Antibody swaps against a bacterial AIG2-like protein

The target is a bacterial gamma-glutamylcyclotransferase AIG2-like domain-containing protein: MAELLFSYGTLRQRDVQLSTFGRELNGSDDAIVGYRLGWVTITDPHVIETSGSDRHPILKSGTPEDAVDGSVFEITDAELVAADEYEVDDYQRVQVPLRSGRQAWVYVFAG

The starting antibody Fv, numbered sequentially along each chain, is: VH: QVQLVQSGAEVKKPGSSVKVSCKASGGTLRKYVVSWVRQAPGQGLEYLGYINQVFDVINYNEKFKGRVTITADKSTSTAYMELSSLRSEDTAVYYCARGRARIRFPNIGFDVWGQGTMVTVSS VL: DVVMTQSPLSLPVTLGQPASISCRSSQSVLDSDGYNSLNWFQQRPGQSPRRLIYKASNRASGVPDRFSGSGSGTDFTLKISRVEAEDVGVYYCMQNYHLPFTFGQGTKLEIK

Every structure and binding effect here comes from computer prediction rather than measurement.

Heavy-chain Val57 rests against target Phe21 and Gly22, while heavy-chain Arg100 bonds to the target's Tyr86 backbone and pairs with its Asp89. What does V57Q+R100H do to affinity? It sharply reduces predicted affinity. The mutant cannot be placed reliably on the target. Losing a nonpolar contact or a salt bridge could be responsible, but the swaps cannot be judged separately. The starting design remains the baseline.

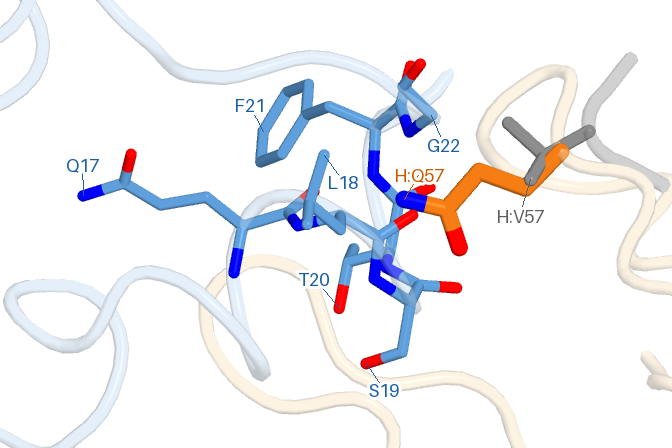
Heavy-chain V57Q is overlaid on the earlier pose near target Phe21 and Gly22, with the old side chain gray, the new one orange and target residues blue. Here and below, any dashes link polar atoms that lie close in one sampled model; the text follows the consensus of the predictions, so the two can differ.

Heavy-chain Ile103, in CDR-H3, touches target Phe21, Ala83, Tyr86 and Glu87. Is binding diminished in the I103F mutant? No, predicted binding is about the same. The ring also reaches target Leu5, Leu11, Thr20 and Tyr107, so there seems to be room for it, but the extra contacts bring no clear benefit. The baseline keeps isoleucine.

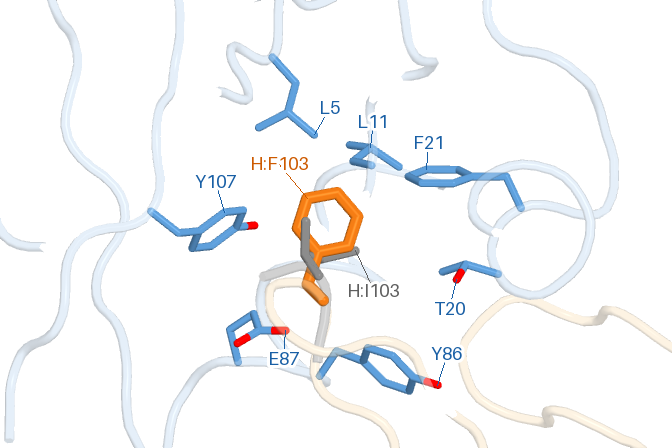
Heavy-chain I103F is shown among target Leu5, Leu11, Phe21 and Tyr107.

Light-chain Leu99, in CDR-L3, lies against target Ser19. Does L99M reduce affinity? No, computed affinity seems steady. Methionine finds no lasting partner and a few contacts elsewhere disappear, suggesting that this leucine contributes little. The swap is not kept.

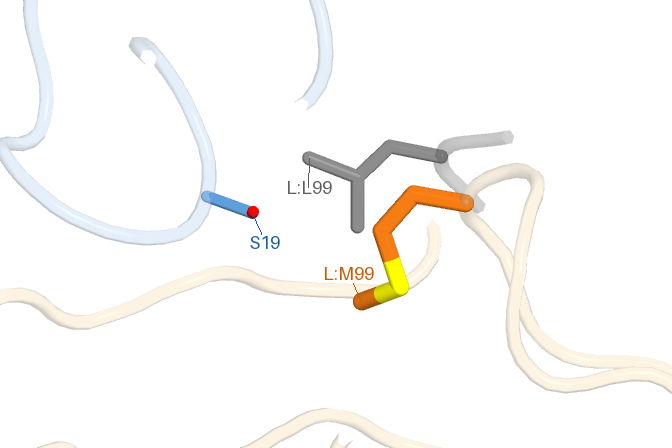
Light-chain L99M is shown beside target Ser19.

Heavy-chain Phe105, in CDR-H3, meets target Ser53, His56 and Tyr91. Does F105H weaken or strengthen binding? Neither; modelled binding holds steady. Histidine retains only target Ser53, while light-chain Tyr35 gains a hydrogen bond to target Asp54, which may offset some lost packing. The baseline is unchanged.

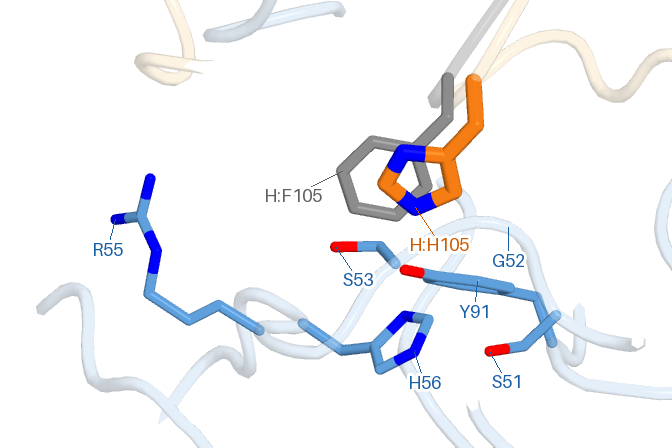
Heavy-chain F105H is shown with target Ser53, His56 and Tyr91.

Heavy-chain Ile103 still sits against target Phe21, Ala83, Tyr86 and Glu87. Is I103Y likely to strengthen binding? No, it is predicted to weaken it greatly, and no dependable pose emerges. Since phenylalanine is tolerated, the added hydroxyl is the likely problem: it may crowd this largely nonpolar pocket or be buried without a partner. Isoleucine stays.

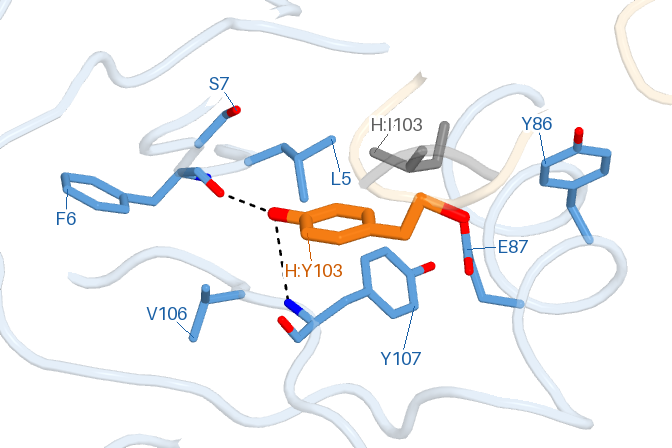
Heavy-chain I103Y is shown near target Leu5, Tyr86, Glu87 and Tyr107.

Heavy-chain Asn52, in CDR-H2, hydrogen-bonds to target Tyr86. Briefly, how does N52Y affect binding? It severely impairs predicted binding and is dropped. The model cannot settle on a bound arrangement, so the cause is uncertain, but a bulky ring may not fit where the small amide does.

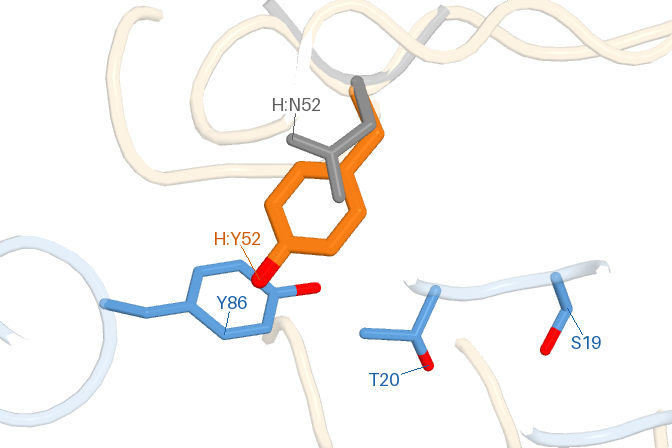
Heavy-chain N52Y is overlaid on the earlier pose beside target Ser19, Thr20 and Tyr86.

Heavy-chain Ala101, in CDR-H3, also touches target Tyr86. What does A101V do to affinity? It lowers the expected affinity, so alanine stays. There is no trustworthy pose to inspect, though valine's branched side chain may be too wide here or may alter the loop's shape.

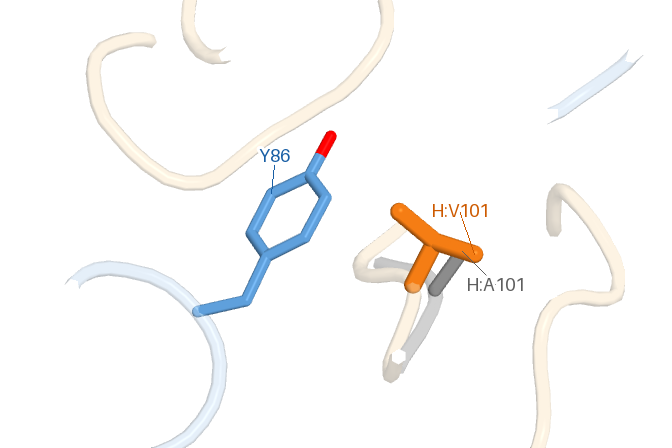
Heavy-chain A101V is shown next to target Tyr86.

Heavy-chain Arg104 lies along target Tyr8, Pro57 and Tyr91. Light-chain Asp33, in CDR-L1, touches target Gly9 and Thr10 and bonds to the latter's backbone. Is binding diminished in the R104Q+D33N mutant? No, predicted binding is enhanced, and this becomes the baseline.

The antibody shifts on the target. Heavy-chain Gln104 hydrogen-bonds to the backbone of target Phe6, touches target Tyr107 and uses its own backbone to bond to target Thr10. Light-chain Asn33 bonds to the backbone of target Arg12. Neutral amides may suit these sites because they can both donate and accept hydrogen bonds and cost less to bury than charges. Contacts also change elsewhere, and this mutant alone cannot assign credit to either swap.

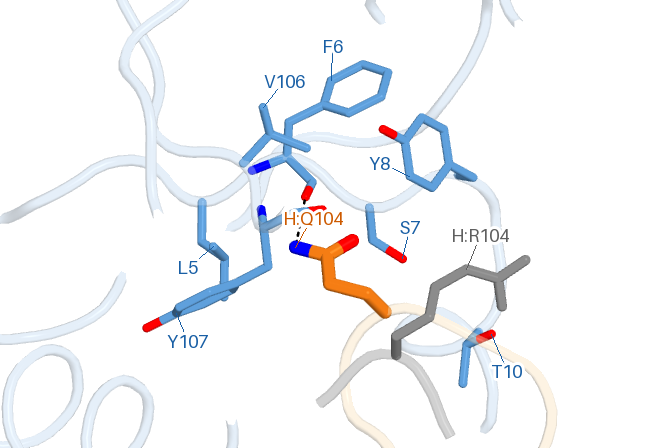
Heavy-chain R104Q is shown with target Phe6, Tyr8, Thr10 and Tyr107.

Heavy-chain Gln104 now engages target Phe6, Thr10 and Tyr107. Does Q104R alone reduce affinity? Yes, computed affinity seems to decrease. Arginine returns to target Tyr8, Pro57 and Tyr91, giving up the Phe6 bond and the Tyr107 contact. With light-chain Asn33 held constant, this isolates a benefit from glutamine, probably its better fit against the target backbone. Glutamine is retained.

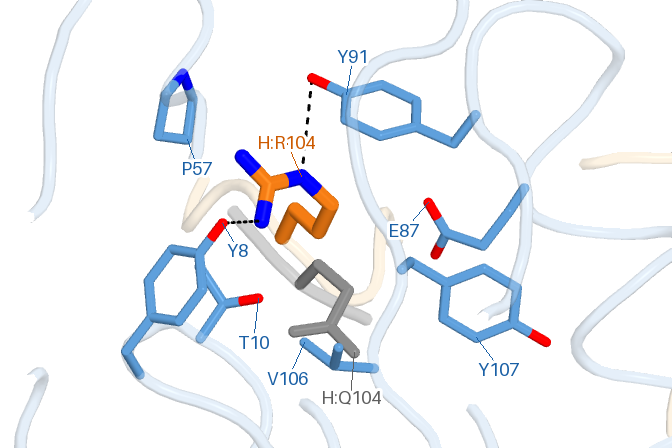
Heavy-chain Q104R is shown among target Tyr8, Pro57, Tyr91 and Tyr107.

Heavy-chain Val54, in CDR-H2, nestles against target Ala82, Glu85 and Tyr86, whereas heavy-chain Phe110, in CDR-H3, has no regular target partner. Does V54E+F110W weaken or strengthen binding? It weakens predicted binding, and neither swap is kept. Heavy-chain Glu54 still touches target Tyr86 but brings a negative charge close to target Glu85. Repulsion is a plausible cause, although the tryptophan, which also lacks a stable target contact, could act indirectly.

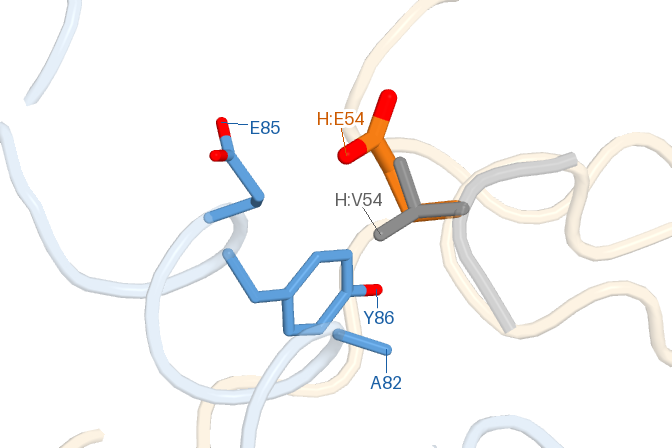
Heavy-chain V54E is shown beside target Ala82, Glu85 and Tyr86.

With heavy-chain Phe110 making no lasting target contact, is F110K likely to strengthen binding? Yes, the prediction is stronger binding, and the mutant becomes the baseline. Lysine has no steady partner either, so its own contacts do not explain the gain. Elsewhere, heavy-chain Gln104 gains a hydrogen bond to target Ser7, and heavy-chain Lys31 and Arg102 settle against target Tyr86 and Ser51, respectively. The swap may change how the loop sits.

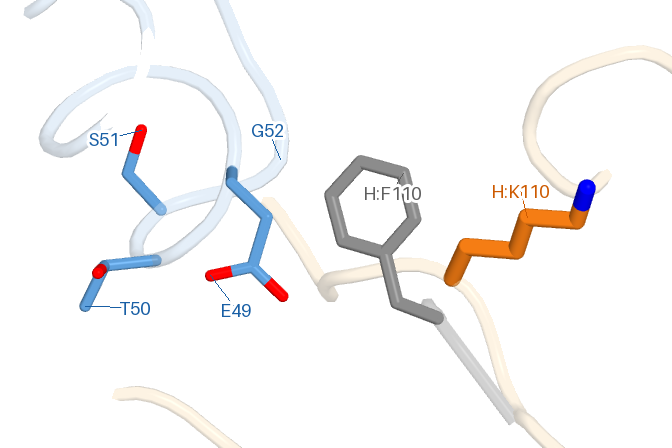
Heavy-chain F110K is shown with target Glu49, Thr50, Ser51 and Gly52.

In this baseline, heavy-chain Gln104 bonds to target Ser7 and touches target Tyr107, while light-chain Asn33 bonds to the target's Arg12 backbone. In short, what does Q104R+N33D mean for binding? It greatly impairs modelled binding, so both amides stay. The pose moves, leaving the arginine with only a bond from its backbone to target Thr10 and the aspartate against target Gly9 and Thr10. The loss exceeds that from Q104R alone, hinting that light-chain Asn33 helps too, but the baselines differ, so this remains uncertain.

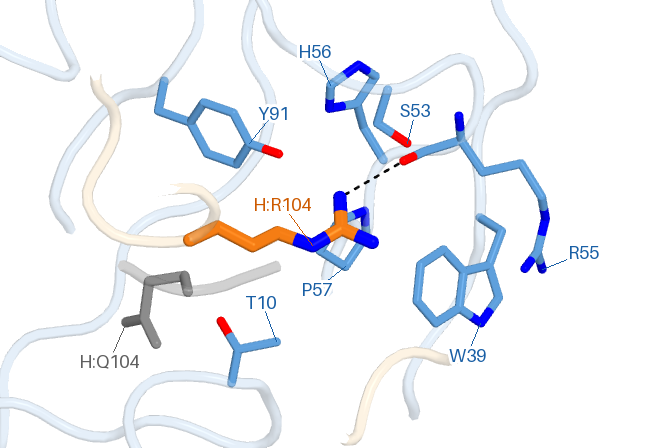
Heavy-chain Q104R is shown near target Thr10, Trp39, His56 and Tyr91.

Heavy-chain Arg102, in CDR-H3, forms salt bridges with target Glu87 and Asp90 and also contacts target Thr10, Ser51 and Tyr91. What does R102E do to affinity? It leaves predicted affinity about where it is. Both bridges vanish, and the glutamate sits near the like charge of target Glu87. New contacts, including a bond from the heavy-chain Ile103 backbone to target Ser7, may compensate, but others are lost and the tolerance is not well explained. The baseline keeps arginine.

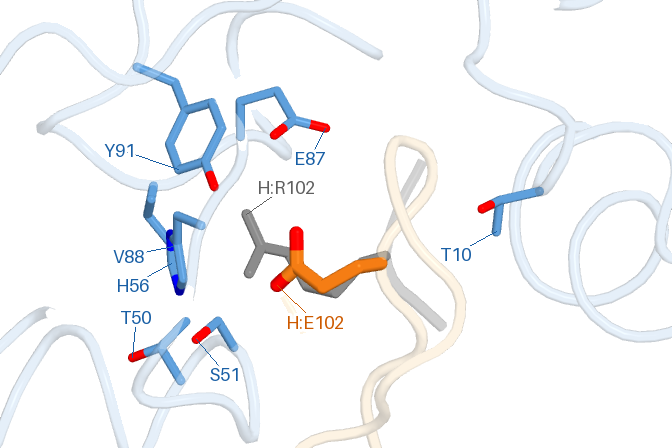
Heavy-chain R102E is shown with target Ser51, Glu87 and Tyr91.

Light-chain Phe101, in CDR-L3, leans on target Leu18. Is binding diminished in the F101L mutant? No, it is predicted to be essentially undiminished. The smaller leucine loses that contact, while other changes include a new hydrogen bond from light-chain Ser37 to target Asp15. The ring appears dispensable, but the swap offers no gain and is not adopted.

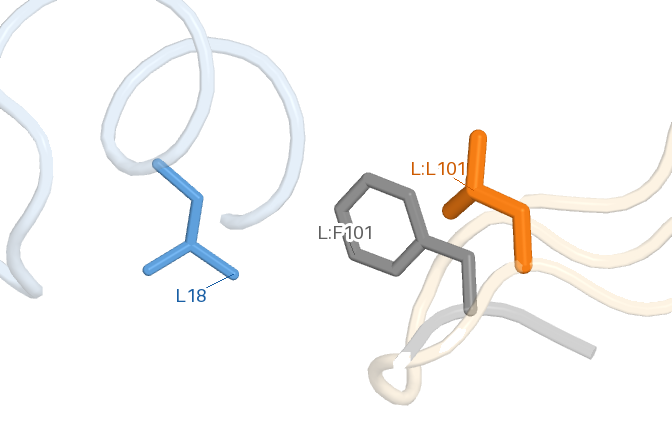
Light-chain F101L is shown beside target Leu18.

Heavy-chain Ile103 now touches target Leu11, Ala83, Tyr86 and Glu87, and its backbone bonds to target Thr10, Leu11 and Glu87. Does I103F reduce affinity in this setting? No, computed affinity seems to increase, making this the new baseline. The ring adds contacts with target Leu5, Thr20, Phe21 and Tyr107, and the residue's backbone gains a bond to target Ser7. The same swap is neutral in the starting design despite similar ring contacts. The intervening swaps probably position the loop so that pocket filling and backbone bonding work together.

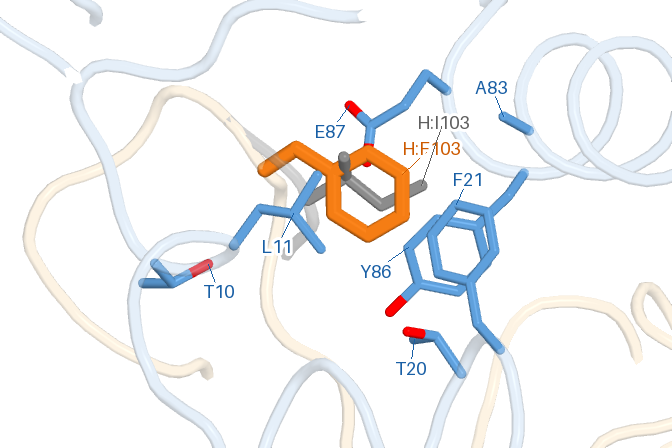
Heavy-chain I103F is shown among target Leu11, Thr20, Phe21 and Tyr86.

Heavy-chain Phe55, in CDR-H2, covers target Thr20, Phe21, Ala82, Ala83 and Tyr86. Does F55R weaken or strengthen binding? It weakens predicted binding drastically and is discarded. Arginine holds only target Ala82, and heavy-chain Arg100 loses its grip on target Tyr86. A flexible, charged side chain is probably a poor substitute for a ring on this mostly nonpolar patch.

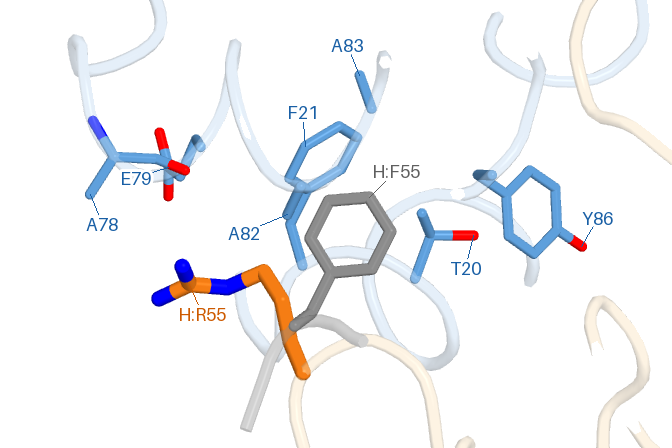
Heavy-chain F55R is shown with target Thr20, Phe21, Ala82 and Tyr86.

The best design carries heavy-chain I103F+R104Q+F110K and light-chain D33N, and is predicted to bind far better than the start: VH: QVQLVQSGAEVKKPGSSVKVSCKASGGTLRKYVVSWVRQAPGQGLEYLGYINQVFDVINYNEKFKGRVTITADKSTSTAYMELSSLRSEDTAVYYCARGRARFQFPNIGKDVWGQGTMVTVSS VL: DVVMTQSPLSLPVTLGQPASISCRSSQSVLDSNGYNSLNWFQQRPGQSPRRLIYKASNRASGVPDRFSGSGSGTDFTLKISRVEAEDVGVYYCMQNYHLPFTFGQGTKLEIK

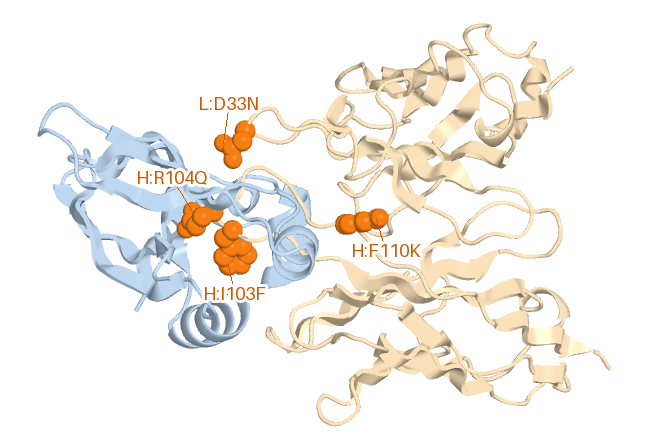
The final complex is shown with the target pale blue, the antibody pale orange and the side chains that differ from the start as orange spheres.

The predictions favor two aromatic anchors: heavy-chain Phe55 on the patch around target Phe21 and Tyr86, and heavy-chain Phe103 in the pocket lined by target Leu5, Leu11, Phe21 and Tyr107. The latter pays off only after the other retained swaps, with CDR-H3 bonding to the backbone of target Thr10 and Leu11. They also favor a neutral amide at heavy-chain 104 for bonding along target Phe6 to Tyr8, possibly another at light-chain 33, and lysine at heavy-chain 110, whose benefit seems indirect.

Near target Tyr86, the predictions favor keeping heavy-chain Asn52 and Ala101 small. Tyrosine at heavy-chain 103 and arginine at heavy-chain 55 or 104 are best avoided, as are the heavy-chain pairs V57Q+R100H and V54E+F110W. Heavy-chain 102 and 105 and light-chain 99 and 101 each tolerate the one swap tried, so even a conspicuous contact need not be essential to predicted binding.